# Editing a nanobody against tRNA pseudouridine synthase B

The binder covers a surface of tRNA pseudouridine synthase B from Bacteroidota that is made largely of loops, bordered by a short stretch of strand and by helices. Nonpolar side chains lie among charged ones here. Every structure and outcome below is computed rather than measured, so real binding may differ.

Target sequence: MQESVIEYFRAGRILAIDKPLKWTSFDVVNKCRWMLCKTLGIKKLKVGHAGTLDPLASGVVVLCIGKSTKDIEKIQLQKKVYRATIKFGETTPSFDLESEVDNTYPWEHISRKSIEDVLPRFIGSIKQIPPIFSACKIEGKRAYELARKGKEVELEPKQIEIYDISVLGFNPPYLSLEISCGKGTYIRSLARDLGTALDSGAHLTELARLSVGEYTLDNAIKIEEFSNYIENTIKNIQQ

Starting nanobody sequence: EVQLVESGGGLVQAGGSLRLSCVASGIISRYNIMAWYRQPPGNERDWVATILGEITRSADSVKGRFTVSRDNAKNTLYLQMNSLEPEDTATYYCWDYFRNIWGQGTLVTVSS

Predicted complex (target, then binder):
């Protein structure tokens, strides 16, 4: 392998990777590092990611390669855009589909107007409590079960920024949103809190990160296409 | 519309104790998340403690000294403050997380 190709990656690359469902952000890093090292014929390459994405979320993971791993913290501070689907009328302990429904609530009173009336409460500089199990299960048994399994219930409110929330559609009981936000925002908490604000319960059914700053899903590389990306990059360098 | 009113502040010597109360004008569900914050003179509001049902969490700076509790029958949130230090001098506020409403505050002054 030409040294110029190896140096192209070691000098620093920042790539948007389209993370599939059920993968961790660490799985993405490991797979991409392995493929790069194998194809380049090298033993070591610095590879990291610039912001965790939940296993049950899909979309943009920003991969930093070589010297660009020094930019990880700068990228983590950039604006994120999410697309989310929220189901009203029920909750899960995790406020997504990682856990099973634990409570049901009335939801037929919820309308496009009631949603639009409440959404401004969540825009701006706000305090958000990270995801916890539903309130109906917190009094004793459920919290004890989480603590016994080594999980912590975090109740310290965190300062976050939500720049905008747009309604993409409302097909009751399902609400689709586009959310523009800063570092540390939990979309699962937004789902919980929106459900409560509308006198109901809610959880996520879908979540996709559409962008991190300038790194978008449109220019993201799928895992199954990463080998082709490496091969095309080598070809272009060797021209 | 729920309103929150804090009371029980005052002047206390270092090492002393106070119990703050926050009375809600309406029913506070046990599912509500309630918190205490404090604002030292010339500073921003700092988180003190949060309660959800029977679960409580406190800031490291007050852990072991302050205890948050609630009496749902009285729609009242409490903050028991023990081993008070001059650094605990602040206006103490209660906060309803889901409604995003604050009380007016009660001043606690801890003299050395």

Residues are numbered sequentially along each chain, without an antibody numbering scheme. CDR1, CDR2 and CDR3 are the nanobody's variable loops. Each step edits the running best, initially the starting design, and is compared with it.

## Step 1: Isoleucine in place of Phe98

How does isoleucine in place of the binder's Phe98 change predicted affinity? It probably leaves it unchanged, and the edit is not kept.

In CDR3, Phe98 rests against the target's Thr196. Isoleucine touches that residue and its helix neighbours Asp193 and Ala197, while the binder's Trp102 loses contact with the target's Lys127. The gains and the loss may offset each other.

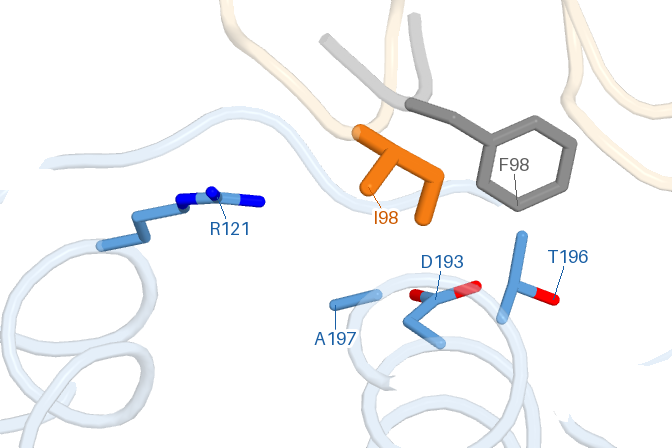
Isoleucine (orange) in place of Phe98 (gray), with target residues Arg121, Asp193, Thr196 and Ala197 in blue. Each close-up shows one of several predicted models, with close polar atoms joined by dashes; the discussion ignores those that don't recur across predictions.

## Step 2: Serine in place of Arg57

Does serine in place of the binder's Arg57 leave predicted affinity intact? Yes, it looks about the same, and the running best keeps arginine.

Arg57, in CDR2, hydrogen-bonds to the backbone of the target's Val153 and lies against Leu155. Serine retains only the Leu155 contact, the binder shifts, and its Trp102 leaves the target's Lys127. The hydrogen bond therefore seems dispensable in this design.

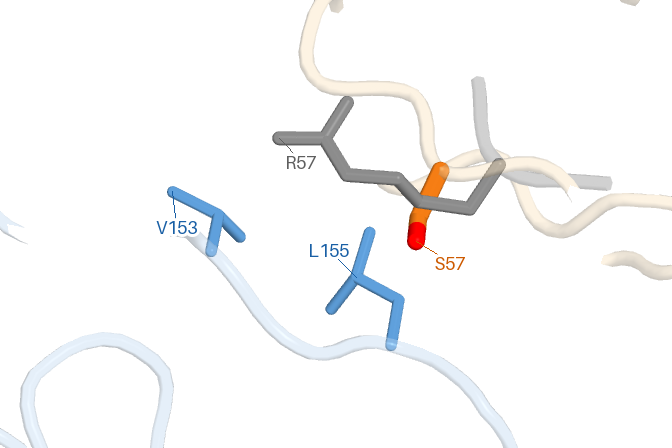
Serine in place of Arg57, beside the target's Val153 and Leu155.

## Step 3: Aspartate in place of Asn32

Is a binder with aspartate in place of Asn32 worth synthesizing for tighter binding? Likely yes: it is predicted to bind better and becomes the running best.

Neither side chain makes a lasting contact with the target from this CDR1 position, so the contacts do not explain the gain. The edit adds a negative charge with little change in shape, and Asp32 is carried forward.

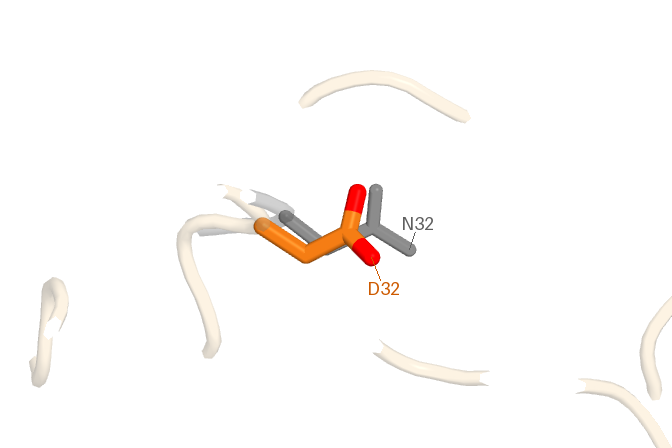
Aspartate in place of Asn32, with no target residue near enough to be drawn.

## Step 4: Arginine in place of Trp95

How does arginine in place of the binder's Trp95 change expected affinity? It probably lowers it sharply, so tryptophan stays.

Trp95, in CDR3, lies against the target's Lys127 and Pro157. With arginine, the binder cannot be placed reliably on the target. A broad aromatic face suits a proline ring and the hydrocarbon stem of lysine, whereas arginine plausibly fits less well and brings a positive charge near another.

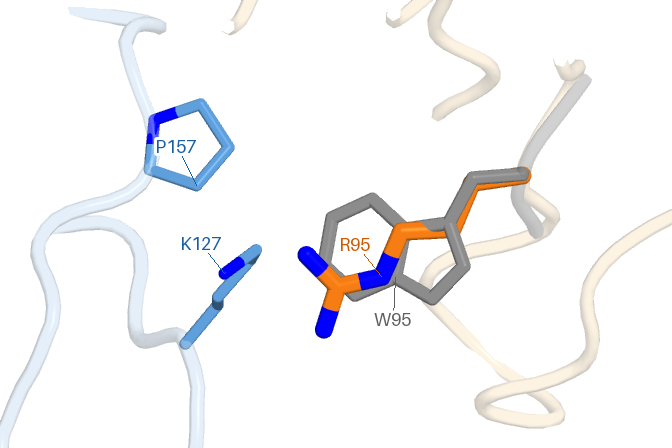
Arginine in place of Trp95, overlaid on the earlier pose beside the target's Lys127 and Pro157.

## Step 5: Lysine in place of Tyr97

Does lysine in place of the binder's Tyr97 preserve modelled affinity? No, it drops steeply, and the edit is discarded.

Tyr97, in CDR3, nestles against the target's Gln128, Ile129 and Asp193. It also hydrogen-bonds to Arg192, Asp193 and the backbone of Ile129. The lysine variant has no dependable predicted position. Lysine could in principle pair with aspartate, but it probably cannot replace a flat ring tipped with a hydroxyl.

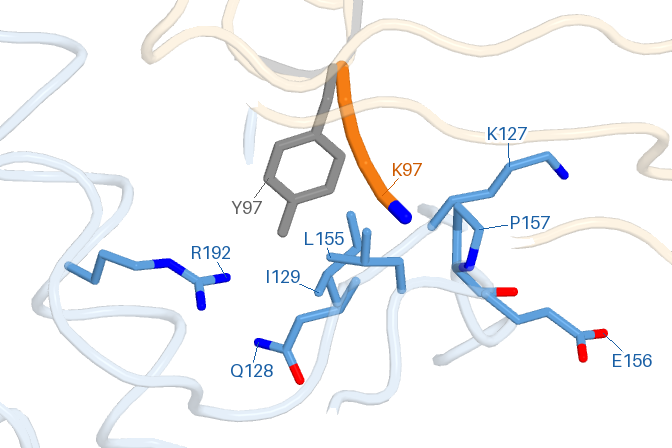
Lysine in place of Tyr97, overlaid on the earlier pose near the target's Gln128, Ile129 and Arg192.

## Step 6: Leucine in place of Arg57

Is a binder with leucine in place of Arg57 worth making? No, it is predicted to bind far worse, and arginine remains.

In the running best, Arg57 touches the target's Val153 and Leu155 and bonds to the Val153 backbone. Leucine leaves the binding arrangement uncertain. Serine gives up the same bond without evident cost in step 2, although before Asp32 is present, so the trouble may be leucine's branched, nonpolar shape.

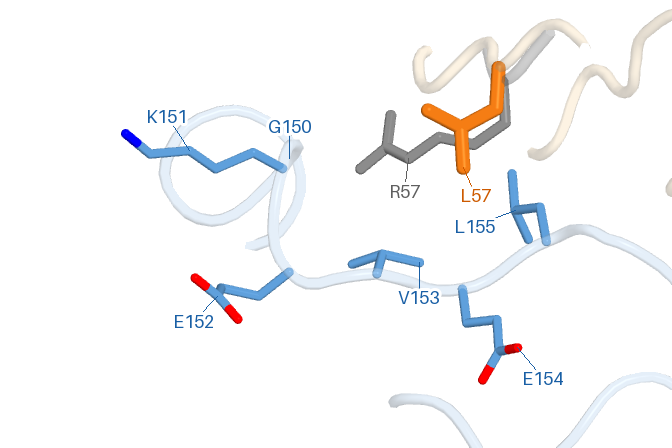
Leucine in place of Arg57, overlaid on the earlier pose along the target's Gly150 to Leu155.

## Step 7: Proline in place of Tyr31

What does proline in place of the binder's Tyr31 do to predicted affinity? Probably very little, and the running best is unchanged.

Tyr31, in CDR1, leans on the target's Ala135 and Cys136, while proline makes no persistent contact. The binder's neighbouring Arg30, however, now touches the target's Tyr105 and hydrogen-bonds to the backbone of Ser200. Either these contacts compensate or the tyrosine contributes little.

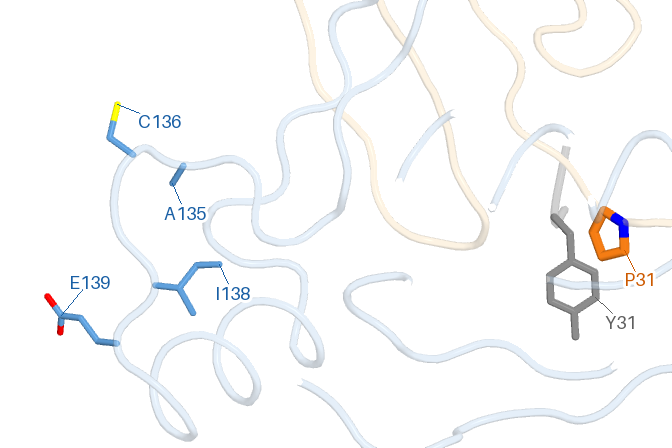
Proline in place of Tyr31, with the target's Ala135, Cys136, Ile138 and Glu139.

## Step 8: Tyrosine in place of Trp95, methionine in place of Tyr97

With tyrosine in place of Trp95 and methionine in place of Tyr97, is the binder's predicted affinity intact? No, it falls a long way, and neither edit is kept.

The original CDR3 rings span the target from Lys127 and Pro157 to Arg192 and Asp193, and the variant yields no trustworthy complex. Tyrosine offers a smaller ring at 95, and methionine has no hydroxyl at 97. Either could matter, but this step cannot separate them.

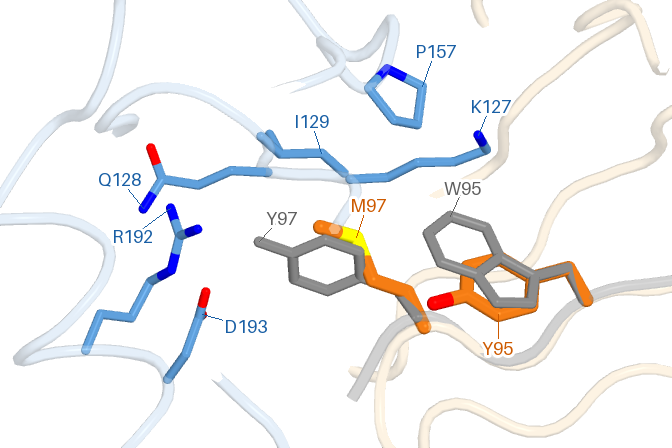
Tyrosine in place of Trp95 and methionine in place of Tyr97, overlaid on the earlier pose near the target's Lys127, Ile129, Pro157 and Asp193.

## Step 9: Isoleucine in place of Trp95

Is a binder with isoleucine in place of Trp95 worth synthesizing? No, it is expected to bind much more weakly, and the edit is dropped.

Isoleucine is nonpolar, yet this variant also finds no convincing placement. Taken with the arginine result, this suggests that covering the target's Lys127 and Pro157 depends on tryptophan's size and flatness as well as its hydrophobicity.

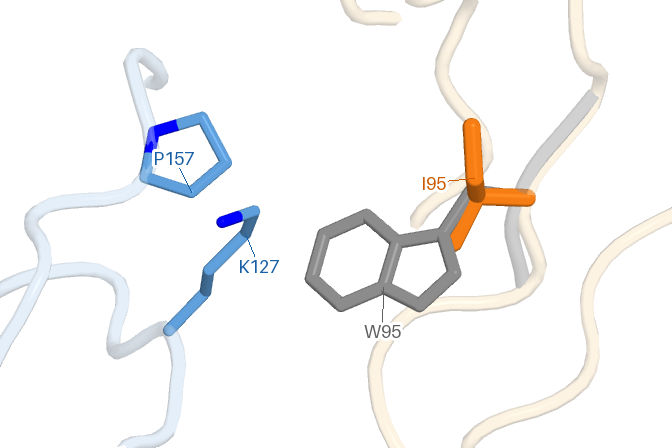
Isoleucine in place of Trp95, overlaid on the earlier pose beside the target's Lys127 and Pro157.

## Step 10: Arginine in place of Tyr97

How does arginine in place of the binder's Tyr97 change computed affinity? It probably lowers it greatly, so tyrosine stays.

No reliable complex emerges. Arginine can donate hydrogen bonds, but it lacks the ring that lies against the target's Gln128 and Ile129. Like lysine, it may also be repelled by the target's Arg192.

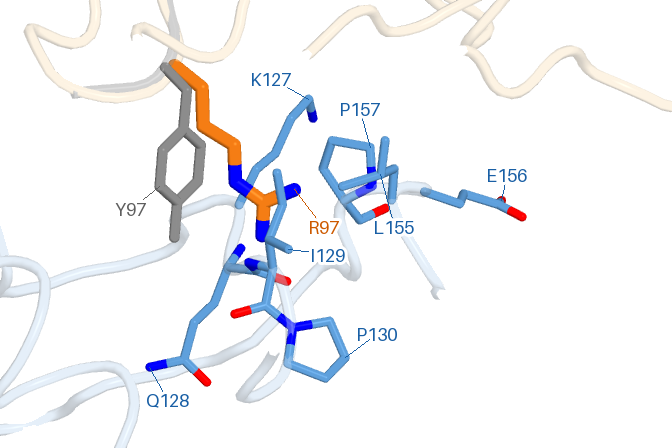
Arginine in place of Tyr97, overlaid on the earlier pose near the target's Lys127, Gln128, Ile129 and Pro157.

## Step 11: Arginine in place of Phe98

Does arginine in place of the binder's Phe98 leave predicted affinity intact? No, it drops heavily, and the edit is set aside.

Phe98 now touches the target's Asp193 and Thr196. With arginine, the binder's placement becomes doubtful, despite the nearby aspartate. This patch of helix appears to prefer a nonpolar partner to a charged one.

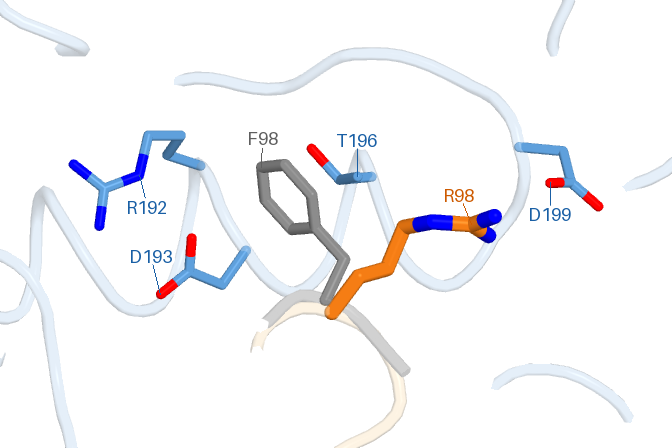
Arginine in place of Phe98, with the target's Arg192, Asp193, Thr196 and Asp199.

## Step 12: Isoleucine in place of Phe98, with Asp32 present

Is isoleucine in place of Phe98 worth making in the binder that carries Asp32? Likely yes: predicted binding improves, and this becomes the running best.

Isoleucine keeps the contacts with the target's Asp193 and Thr196 and adds Ala197. The binder shifts, so that its Ile55 reaches the target's Tyr144 and its Arg57 bonds to the backbone of the target's Ala147. Meanwhile, its Tyr31 leaves the target's Ala135 and Cys136, and its Ile33 loosens from the target's Ile129.

The same edit is neutral in step 1. Only position 32 differs, which suggests that an edit's value can depend on a residue with no stable target contact.

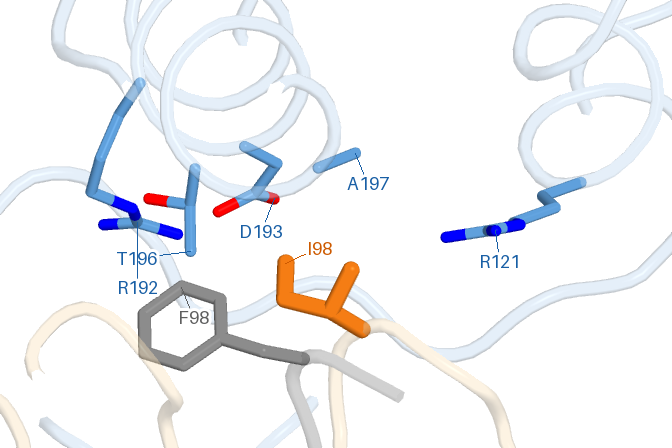
Isoleucine in place of Phe98, with the target's Arg192, Asp193, Thr196 and Ala197.

## Step 13: Leucine in place of Ile33, alanine in place of Tyr97

How do leucine in place of Ile33 and alanine in place of Tyr97 change the binder's predicted affinity? They probably lower it severely, and both are discarded.

Ile33, in CDR1, only grazes the target's Ile129, Arg192 and Asp193, whereas Tyr97 hydrogen-bonds to each. The variant has no well-defined position. Losing tyrosine's ring and hydroxyl is the likelier cause, given the other results at 97, but leucine is not tested alone.

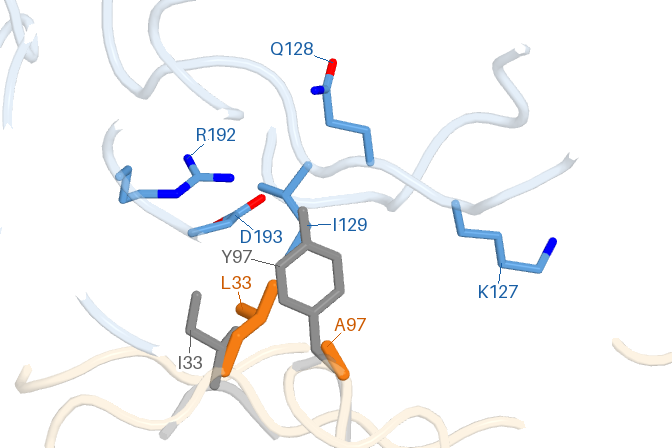
Leucine in place of Ile33 and alanine in place of Tyr97, overlaid on the earlier pose near the target's Ile129, Arg192 and Asp193.

## Step 14: Aspartate in place of Thr50

Does aspartate in place of the binder's Thr50 preserve expected affinity? No, it falls sharply, and threonine stays.

Thr50, in CDR2, sits against the target's Leu155 and hydrogen-bonds to its backbone. The aspartate variant cannot be positioned with confidence. Threonine offers both a hydroxyl and a methyl group, while aspartate may bury a charge beside the nonpolar leucine.

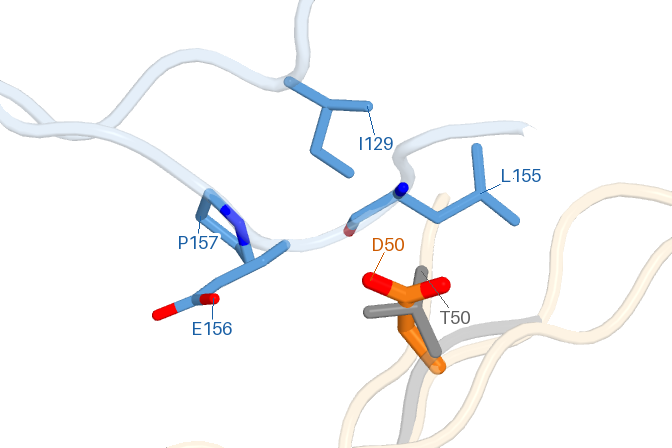
Aspartate in place of Thr50, overlaid on the earlier pose near the target's Ile129, Leu155, Glu156 and Pro157.

## Step 15: Isoleucine in place of Ser29, valine in place of Ile33

Is a binder with isoleucine in place of Ser29 and valine in place of Ile33 worth synthesizing? No, it is predicted to bind far worse, and neither CDR1 edit is kept.

Position 29 has no lasting target contact before or after, and Val33 merely brushes the target's Ile129. Farther away, the binder's Ile55 loses the target's Tyr144, and its Arg57 loses the bond to the target's Ala147. The local contacts hardly explain so large a loss. An indirect effect on loop shape is possible from either edit.

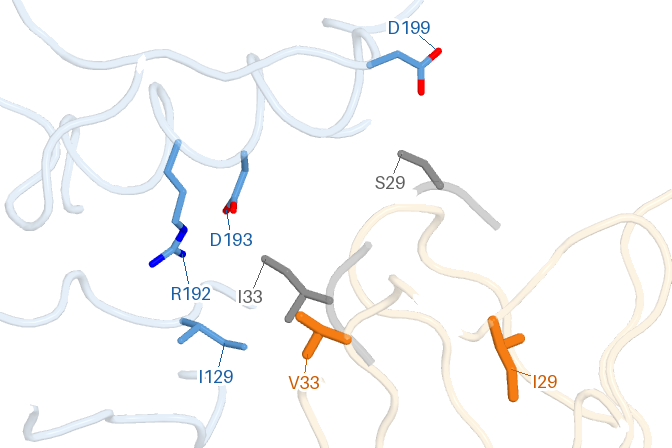
Isoleucine in place of Ser29 and valine in place of Ile33, with the target's Ile129, Arg192, Asp193 and Asp199.

## Step 16: Aspartate in place of Glu54, phenylalanine in place of Ile55

How do aspartate in place of Glu54 and phenylalanine in place of Ile55 change the binder's predicted affinity? They probably raise it, and both CDR2 edits join the running best.

Glu54 forms a salt bridge with the target's Arg148, which the shorter aspartate gives up. Ile55 touches the target's Tyr144 and Leu155, whereas phenylalanine settles among Ile132, Phe133, Ala147 and Val153. The binder's Arg57 also loses its bond to the Ala147 backbone. Filling this nonpolar patch may outweigh the lost polar contacts, although neither edit is tested alone.

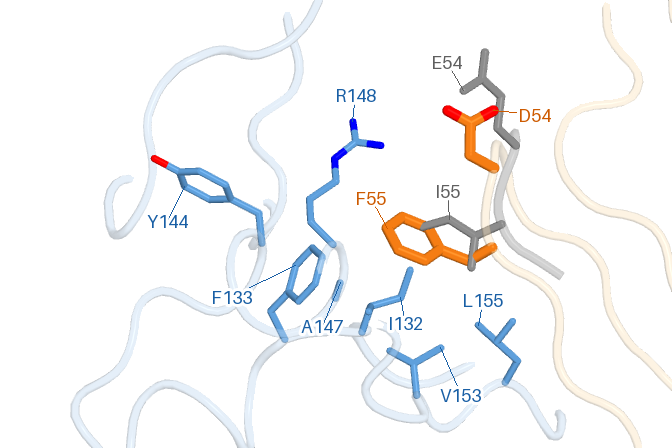
Aspartate in place of Glu54 and phenylalanine in place of Ile55, with the target's Ile132, Phe133, Ala147, Arg148 and Val153.

## The resulting design and what the target favors

The overall best carries Asp32, Asp54, Phe55 and Ile98. It is predicted to bind far better than the starting design, and its interface is modelled with confidence.

Final sequence: EVQLVESGGGLVQAGGSLRLSCVASGIISRYDIMAWYRQPPGNERDWVATILGDFTRSADSVKGRFTVSRDNAKNTLYLQMNSLEPEDTATYYCWDYIRNIWGQGTLVTVSS

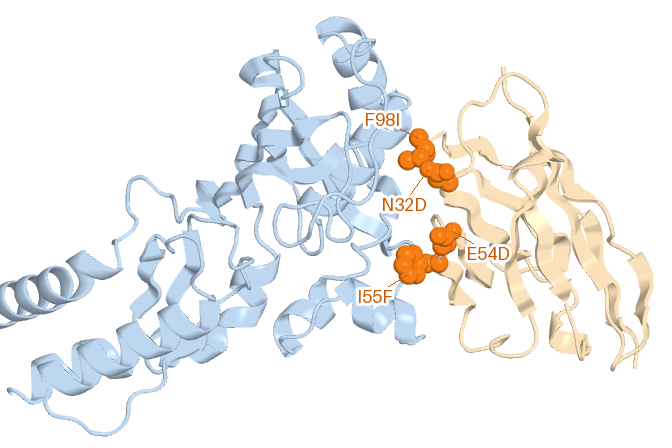
The whole complex, with the target pale blue, the binder pale orange and the side chains that differ from the start as orange spheres.

The predictions favor an aromatic core in the binder's CDR3: tryptophan at 95 against the target's Lys127 and Pro157, and tyrosine at 97 bonding to Ile129, Arg192 and Asp193. At 98 they favor a nonpolar side chain against the target's helix, preferably isoleucine when Asp32 is present.

Along the target's Val153 to Pro157 loop, they favor keeping the binder's small, hydroxyl-bearing Thr50 and a polar residue at 57. The binder's Trp47 and Leu52 also touch this loop, though neither is varied. Phenylalanine at 55, paired with Asp54, suits the target's nonpolar patch around Ile132 and Phe133.

The predictions argue against replacing Trp95 or Tyr97, and against positive charge at 95, 97 or 98, aspartate at 50, leucine at 57, and Ile29 combined with Val33.